A histidine sits beside a proline in a short helical stretch on the surface of plastocyanin, and it is a good landmark for our binding site. Plastocyanin, our target, is the copper protein that ferries electrons in chloroplasts. The structures and binding effects I'll describe are all computed, with no experimental measurement behind them.

Here is the target: MKATLRAPASRASAVRPVASLKAAAQRVASVAGVSVASLALTLAAHADATVKLGADSGALEFVPKTLTIKSGETVNFVNNAGFPHNIVFDEDAIPSGVNADAISRDDYLNAPGETYSVKLTAAGEYGYYCEPHQGAGMVGKIIVQ

And here is the starting design, a helical minibinder of 76 residues: SARRRMQLDLAKAFYDAVSDENGNLSREDFERYAAEFGEMLEDLRRNDPDYDFSDRDIFFLLLAFEAYYIAALARQ

Computed backbone of the complex, before any changes:
């Protein structure tokens, strides 16, 4: 058996993923007559934050381990190294009234670039982990201000 | 969950049984023992009605076993 296992791949997103902020800004500006700079500033005002699943070295980590965002911002969890990872929020380590199951992604992200996005609004600290890798220290924290 | 915690403990126990005093395995031994762990889990599912492992459970256990190996490599 090979040392590295992959969960069965989930179906990929549509043929044209909205992954490139720069390309999206250029297309909208062309159609709407909005300058690329103006559209880029608008998109930057709603810019997403990113957490990598797995370090560039292949280490089983969230990068960054601690992320600070403003209330209502979106976090994009992006599989970096291609190991199967999931994102489970610890119900005992999130703000009161937040549903851990509703913000968690139990199904594995398997391929490099595979993404799970979640919007976090309630201010406070959000502890989370990768289920199979938590014993090896794959845990993270998001601070929502 | 309690189920996942017990599964992590099983993977850790098997990893500790096959690794050296520092938690290290050679790549060759890791590949062999990962296969042996997988076979043990399948034998339990096949032959013991008390071990109702789903495919997802077995995959989780194998991922957890591999994670201990990767963590050991990172410490070297």
């Amino acid at each position: 058996m090979k040392a590295t296992l992959r969960a069965p791949a989930s179906r990929a997103s549509a043929v044209r993923p909205v992954a490139s902020l720069k390309a999206a800004a250029q297309r909208v500006a062309s159609v709407a007559g909005v300058s690329v700079a103006s559209l880029a500033l608008t998109l930057a005002a709603h810019a997403d934050a990113t957490v990598k699943l797995g370090a560039d070295s292949g280490a089983l980590e969230f990068v960054p381990k601690t992320l600070t965002i403003k209330s209502g911002e979106t976090v994009n969890f992006v599989n970096n190294a291609g190991f199967p990872h999931n994102i489970v929020f610890d119900e005992d380590a999130i703000p009161s009234g937040v549903n851990a199951d509703a913000i968690s992604r139990d199904d594995y992200l398997n391929a490099p670039g595979e993404t799970y996005s979640v919007k976090l609004t309630a201010a406070g600290e959000y502890g989370y982990y990768c289920e199979p890798h938590q014993g090896a220290g794959m845990v993270g924290k998001i601070i929502v201000q | 969950s309690a189920r996942r915690r017990m599964q992590l403990d099983l993977a850790k126990a098997f990893y500790d049984a096959v690794s050296d005093e520092n938690g290290n395995l050679s790549r060759e031994d890791f590949e062999r023992y990962a296969a042996e762990f997988g076979e043990m889990l399948e034998d339990l599912r096949r032959n013991d009605p008390d071990y109702d492992f789903s495919d997802r459970d077995i995959f989780f256990l194998l991922l957890a076993f591999e994670a201990y190996y990767i963590a050991a490599l990172a410490r070297q």

Our landmark is the target's His133, in a stretch running from Glu131 to Ala136. Loops supply the rest of the site, including Phe83, Pro84, Asp106 and Tyr108, and the binder meets them mainly with its third helix. Each step makes substitutions in the best design so far, which I'll call the parent sequence.

We begin with F60L and A71K, both in the third helix. Should these be made, recognition of the target is predicted to improve greatly. Leu60 covers the target's Glu131 and Pro132, as the phenylalanine did, while Lys71 rests against Ala136, which the alanine only grazed. The binder's Arg56 also gains a salt bridge to Glu131, perhaps because leucine leaves more room. We keep both substitutions.

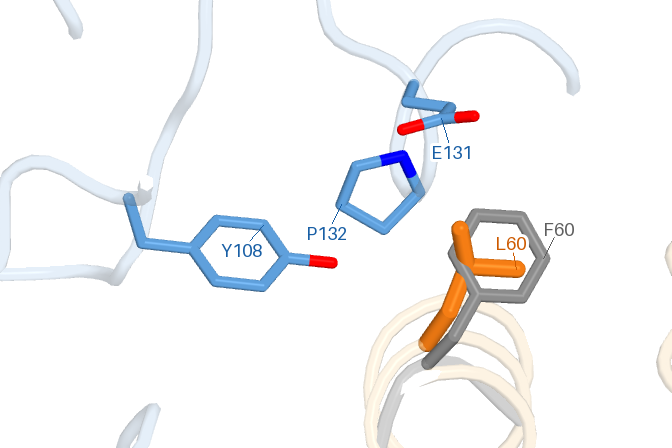
F60L near the target's Tyr108, Glu131 and Pro132, with the old side chain gray, the new one orange and target residues blue. Throughout, dashed lines are the polar contacts of just the one model drawn; the text goes by what most predictions agree on, which may be fewer bonds.

With F59E and A74L, the modelled complex seems far more tightly bound. The binder's Phe59 lay against the target's Ala7, Pro8, Pro84 and Tyr108; glutamate retains only Tyr108. Further along the helix, Leu74 reaches the target's Gly58 and Ala59, where alanine had no steady contact. That added nonpolar surface may help, but the pose shifts too, so I can't divide the credit. Both join the parent sequence.

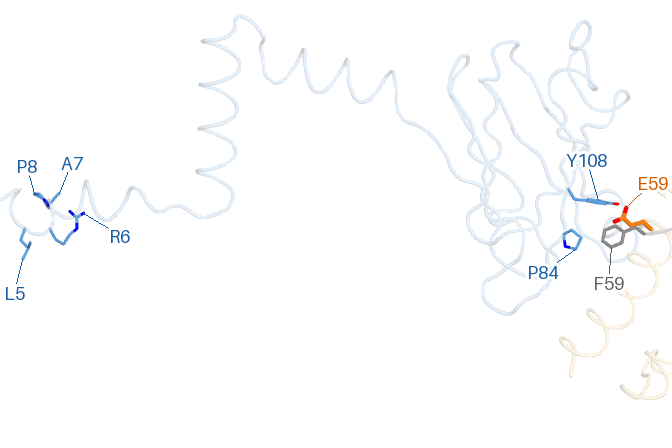
F59E beside target residues Leu5 to Pro8, Pro84 and Tyr108.

Against that parent sequence, the variant with D9E, K12R and L61G wins on predicted affinity. Binder positions 9 and 61 have no steady target contact before or after, and Arg12 merely brushes Gly135. The effect looks indirect: the binder's Arg4 and Arg56 gain salt bridges to Asp106, and Arg56 a hydrogen bond to Tyr108, although Leu8 leaves the target's Gln134. All three substitutions carry forward.

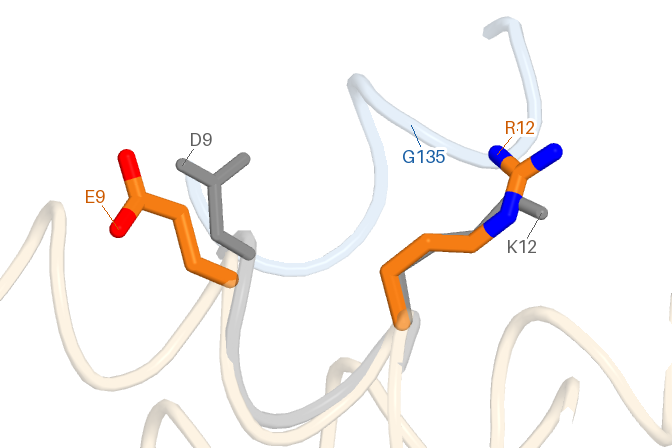
K12R and D9E with the target's Gly135, the old binder laid onto the new pose.

With R56F, E66V and A67M, the computed affinity falls sharply, and no reliable pose emerges. Phenylalanine cannot replace Arg56's salt bridges to the target's Asp106 and Glu131. Methionine may also crowd His133, where Ala67 fitted, whereas Glu66 was only marginally engaged. The parent sequence stays.

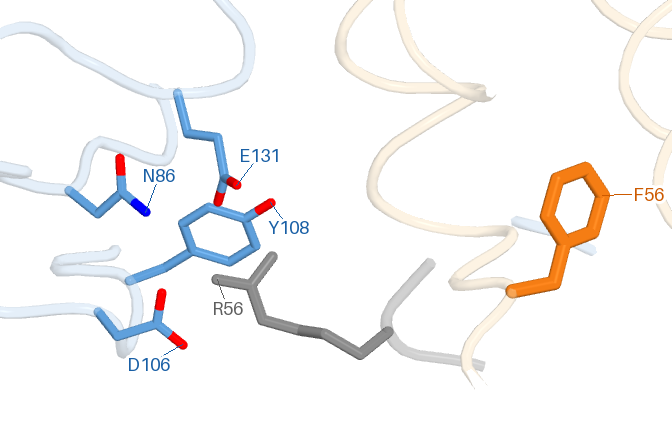
R56F laid onto the earlier pose, among the target's Asn86, Asp106, Tyr108 and Glu131.

My guess, from the prediction, is that L60D with A64T weakens binding considerably. Asp60 gains a hydrogen bond to the target's Tyr108, and Thr64 one to the backbone of Pro132, which alanine barely reached. But a negative charge now replaces leucine beside Glu131, and repulsion may outweigh those gains. The pose shifts, separating the binder's Arg4 from Asp106 and its Ile70 from Phe83. We keep neither.

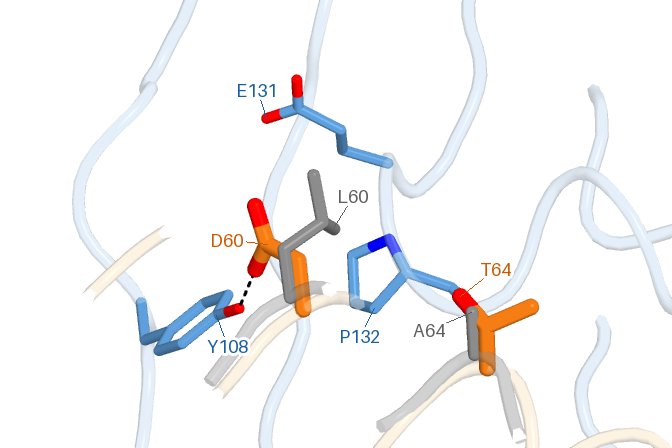
L60D and A64T with the target's Tyr108, Glu131 and Pro132.

Should we make L63Y and K71E, recognition is expected to deteriorate severely. The binder's Leu63 nestles among the target's Pro84, Tyr108 and Pro132, where tyrosine may be too bulky. Lys71 donates a hydrogen bond to the backbone of Ala136, which glutamate's side chain cannot do. The variant has no dependable pose, and we drop it.

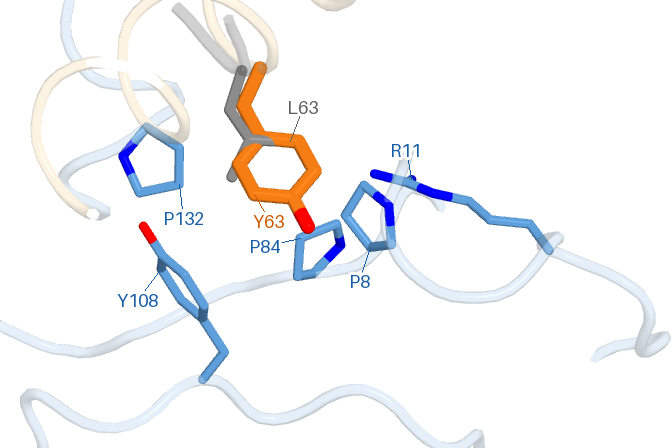
L63Y amid the target's Pro8, Arg11, Pro84, Tyr108 and Pro132.

With L63Q and E66Y, the complex seems much more loosely bound in the model, its arrangement uncertain. Glutamine is near leucine in size, but would put a polar amide among those target rings. Tyr66 adds bulk where glutamate only skimmed the target's Leu5, Arg6 and Phe83. Either could be responsible, and neither is retained.

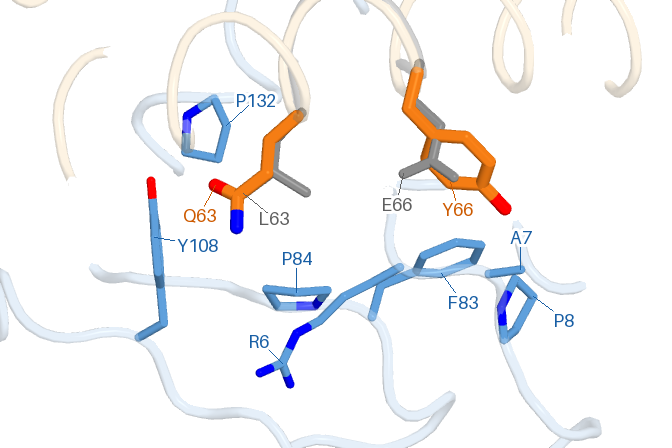
L63Q and E66Y laid onto the earlier pose, near the target's Arg6, Phe83, Pro84, Tyr108 and Pro132.

Against the parent sequence, the variant with A35I and L60Y loses heavily on predicted affinity and cannot be placed with confidence. Ala35, in the second helix, hardly meets the target's Met1. I suspect position 60 more, since tyrosine would need extra space against Glu131 and Pro132. We set the pair aside.

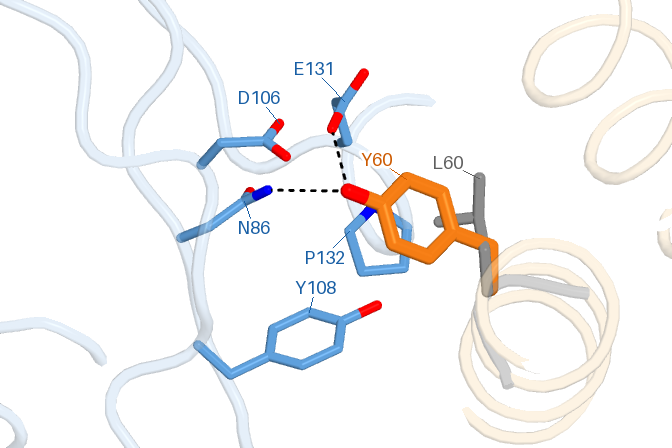
L60Y with the target's Asn86, Asp106, Tyr108, Glu131 and Pro132.

With L63A and A64L, modelled affinity drops steeply, again without a trustworthy pose. This moves a leucine one place along the helix. It probably leaves a hollow among the target's Pro84, Tyr108 and Pro132, while adding bulk where Ala64 just grazed Pro132. The parent sequence stands.

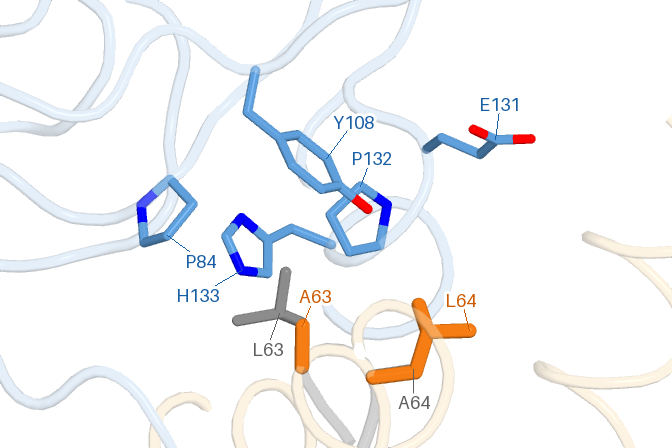
L63A and A64L laid onto the earlier pose, facing the target's Pro84, Tyr108 and Glu131 to His133.

I expect I70T with L74Y to weaken binding. The binder's Ile70 lies against the target's Leu60 and Phe83, and the smaller, more polar threonine loses Phe83. Tyr74 spreads beyond leucine's contact with Ala59 to the target's Gly58 and Ser57, hydrogen bonding to the serine's backbone, but Lys71 loses its bond to Ala136. The gains apparently don't cover the losses, so we move on without them.

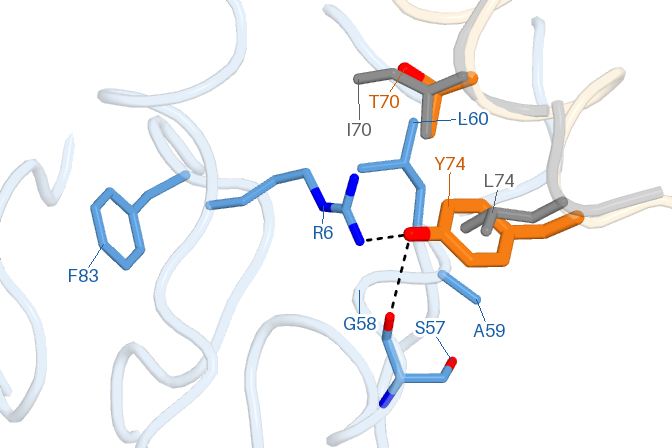
L74Y and I70T beside the target's Arg6, Ser57 to Leu60, and Phe83.

Should R12F, F30K and Y68L be made, predicted recognition suffers badly. These alter all three helices: Arg12 brushes the target's Gly135, Tyr68 lies against that same glycine, and Phe30 meets Leu5. Losing both existing aromatic rings could cost packing, and lysine suits a leucine partner poorly. With no credible pose to inspect, that remains inference. None is kept.

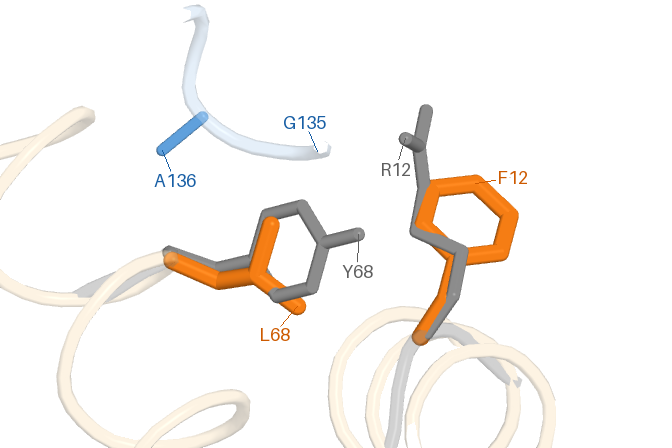
Y68L and R12F laid onto the earlier pose, by the target's Gly135 and Ala136.

With E39R and L60F, the computed complex seems far looser. Arg39 gives up glutamate's faint contact with the target's Met1. Phe60 still covers Glu131 and Pro132, and the binder's Leu8 regains Gln134, but Arg4 loses Asp106 and Arg56 loses Tyr108. The ring may disturb these arginines, which would fit our first step, though position 60 never changes alone. We stay with the parent sequence.

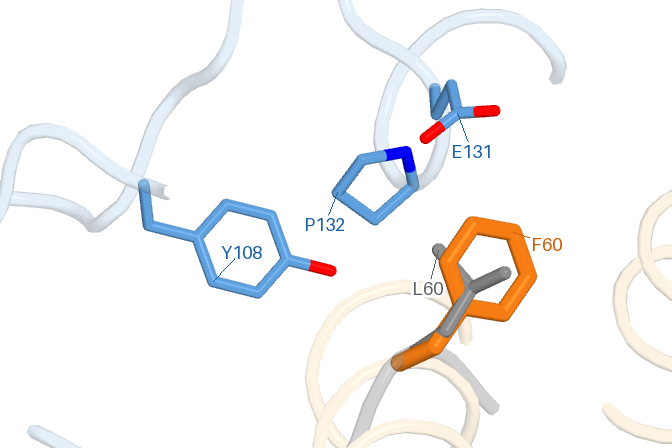
L60F against the target's Tyr108, Glu131 and Pro132.

Against the parent sequence, the variant with R4A and R56F loses by a wide margin on expected affinity, and its pose is unresolved. Both arginines form salt bridges with the target's Asp106 and Glu131. Neither replacement carries a charge, so those acids are presumably left without partners. The arginines stay.

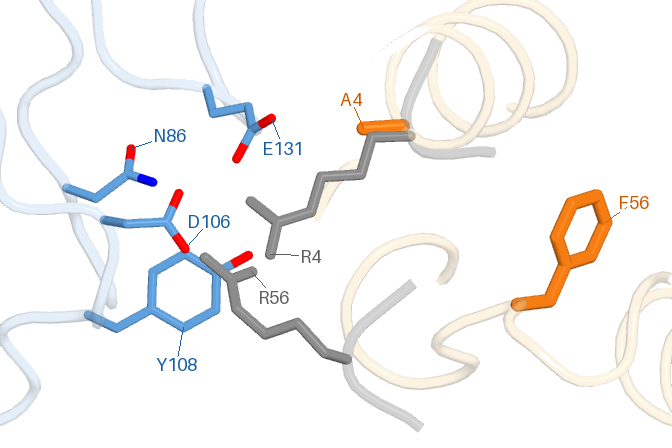
R56F and R4A laid onto the earlier pose, around the target's Asn86, Asp106, Tyr108 and Glu131.

With A35S and G61M, predicted affinity falls. Serine loses alanine's light touch on the target's Met1, and position 61 makes no steady contact either way. Yet both binder arginines lose their salt bridges to Asp106, Arg56 loses its hydrogen bond to Tyr108, and Leu8 returns to Gln134. This reverses the changes that accompanied Gly61's arrival, hinting at an indirect role for it. We keep neither substitution.

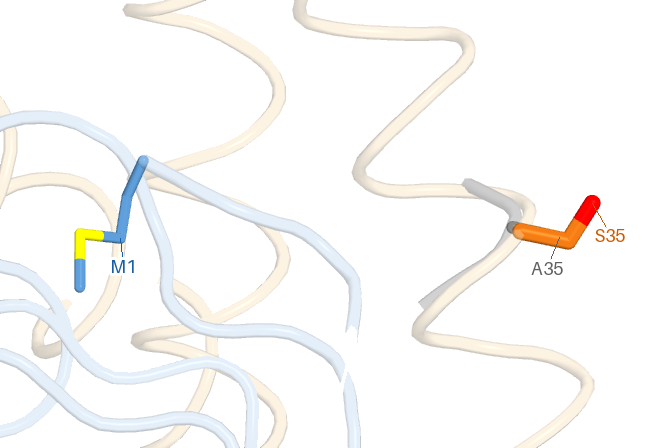
A35S next to the target's Met1.

My guess is that R4Y with K71M greatly weakens binding, going by the model. Tyr4 finds no steady contact where arginine bridged the target's Asp106 and Glu131. Met71 still rests on Ala136 but lacks lysine's hydrogen bond, and the binder's Arg56 loses its salt bridge to Asp106 and hydrogen bond to Tyr108. New contacts from the binder's tip to Asp90, Asp92 and Tyr129 seem not to compensate. The parent sequence is unchanged.

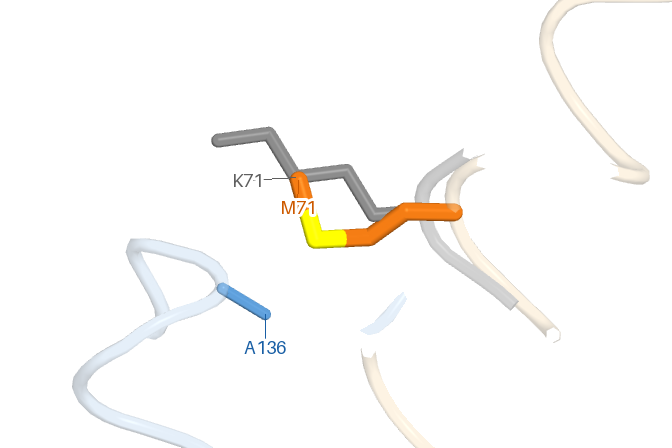
K71M beside the target's Ala136.

Should we make L62I, A64E and A67E, recognition is predicted to deteriorate drastically, leaving no convincing pose. Isoleucine is a conservative replacement for Leu62, which touches the target's Ala3. The glutamates are likelier culprits, bringing bulk and charge where alanines faced Pro132 and His133, close to the acidic Glu131. These are discarded too.

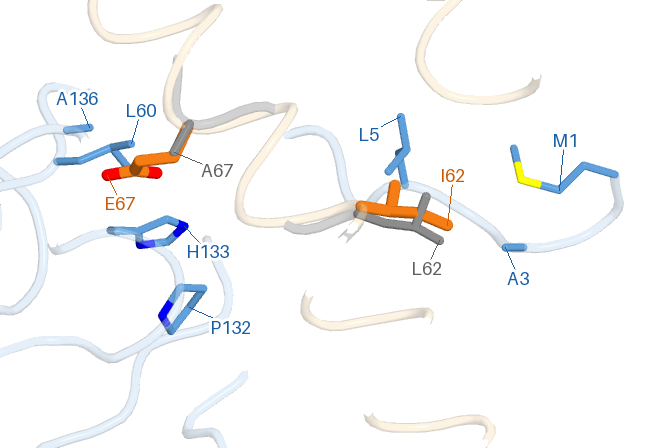
A67E and L62I laid onto the earlier pose, with target residues including Ala3, Leu5, Pro132 and His133.

The best design, then, comes from the third step and carries D9E, K12R, F59E, F60L, L61G, A71K and A74L. It is predicted to bind far better than the start, with a confidently modelled interface.

Here is its sequence: SARRRMQLELARAFYDAVSDENGNLSREDFERYAAEFGEMLEDLRRNDPDYDFSDRDIELGLLAFEAYYIKALLRQ

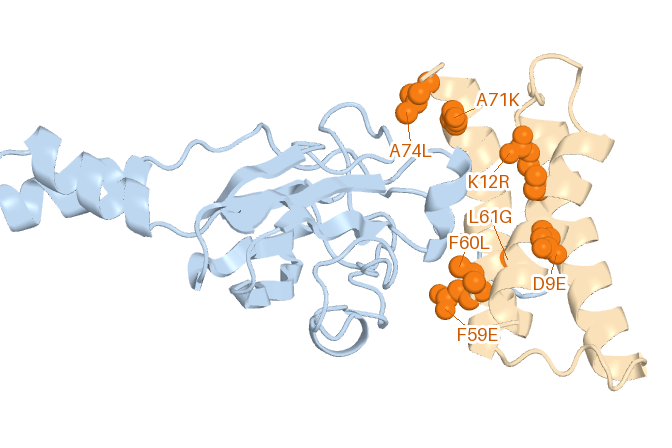
The final complex, target pale blue and binder pale orange, with side chains that differ from the start as orange spheres.

So what does this target want? Bearing in mind that substitutions always came in groups, the predictions favor arginines at binder positions 4 and 56, facing Asp106 and Glu131. They favor leucines at 60 and 63 around Pro132, with Glu59 against Tyr108 and small alanines at 64 and 67 beside Pro132 and His133. Further along, they favor Ile70 against the target's Leu60 and Phe83, Lys71 bonding to the backbone of Ala136, and Leu74 on Ala59. Aromatic rings at binder positions 30 and 68, and glycine at 61, also seem worth keeping.

They argue against removing those positive charges, putting an acid or a ring at 60, changing the size or polarity of 63, or crowding the histidine we started with. And they caution against trading nonpolar packing and salt bridges for a new hydrogen bond.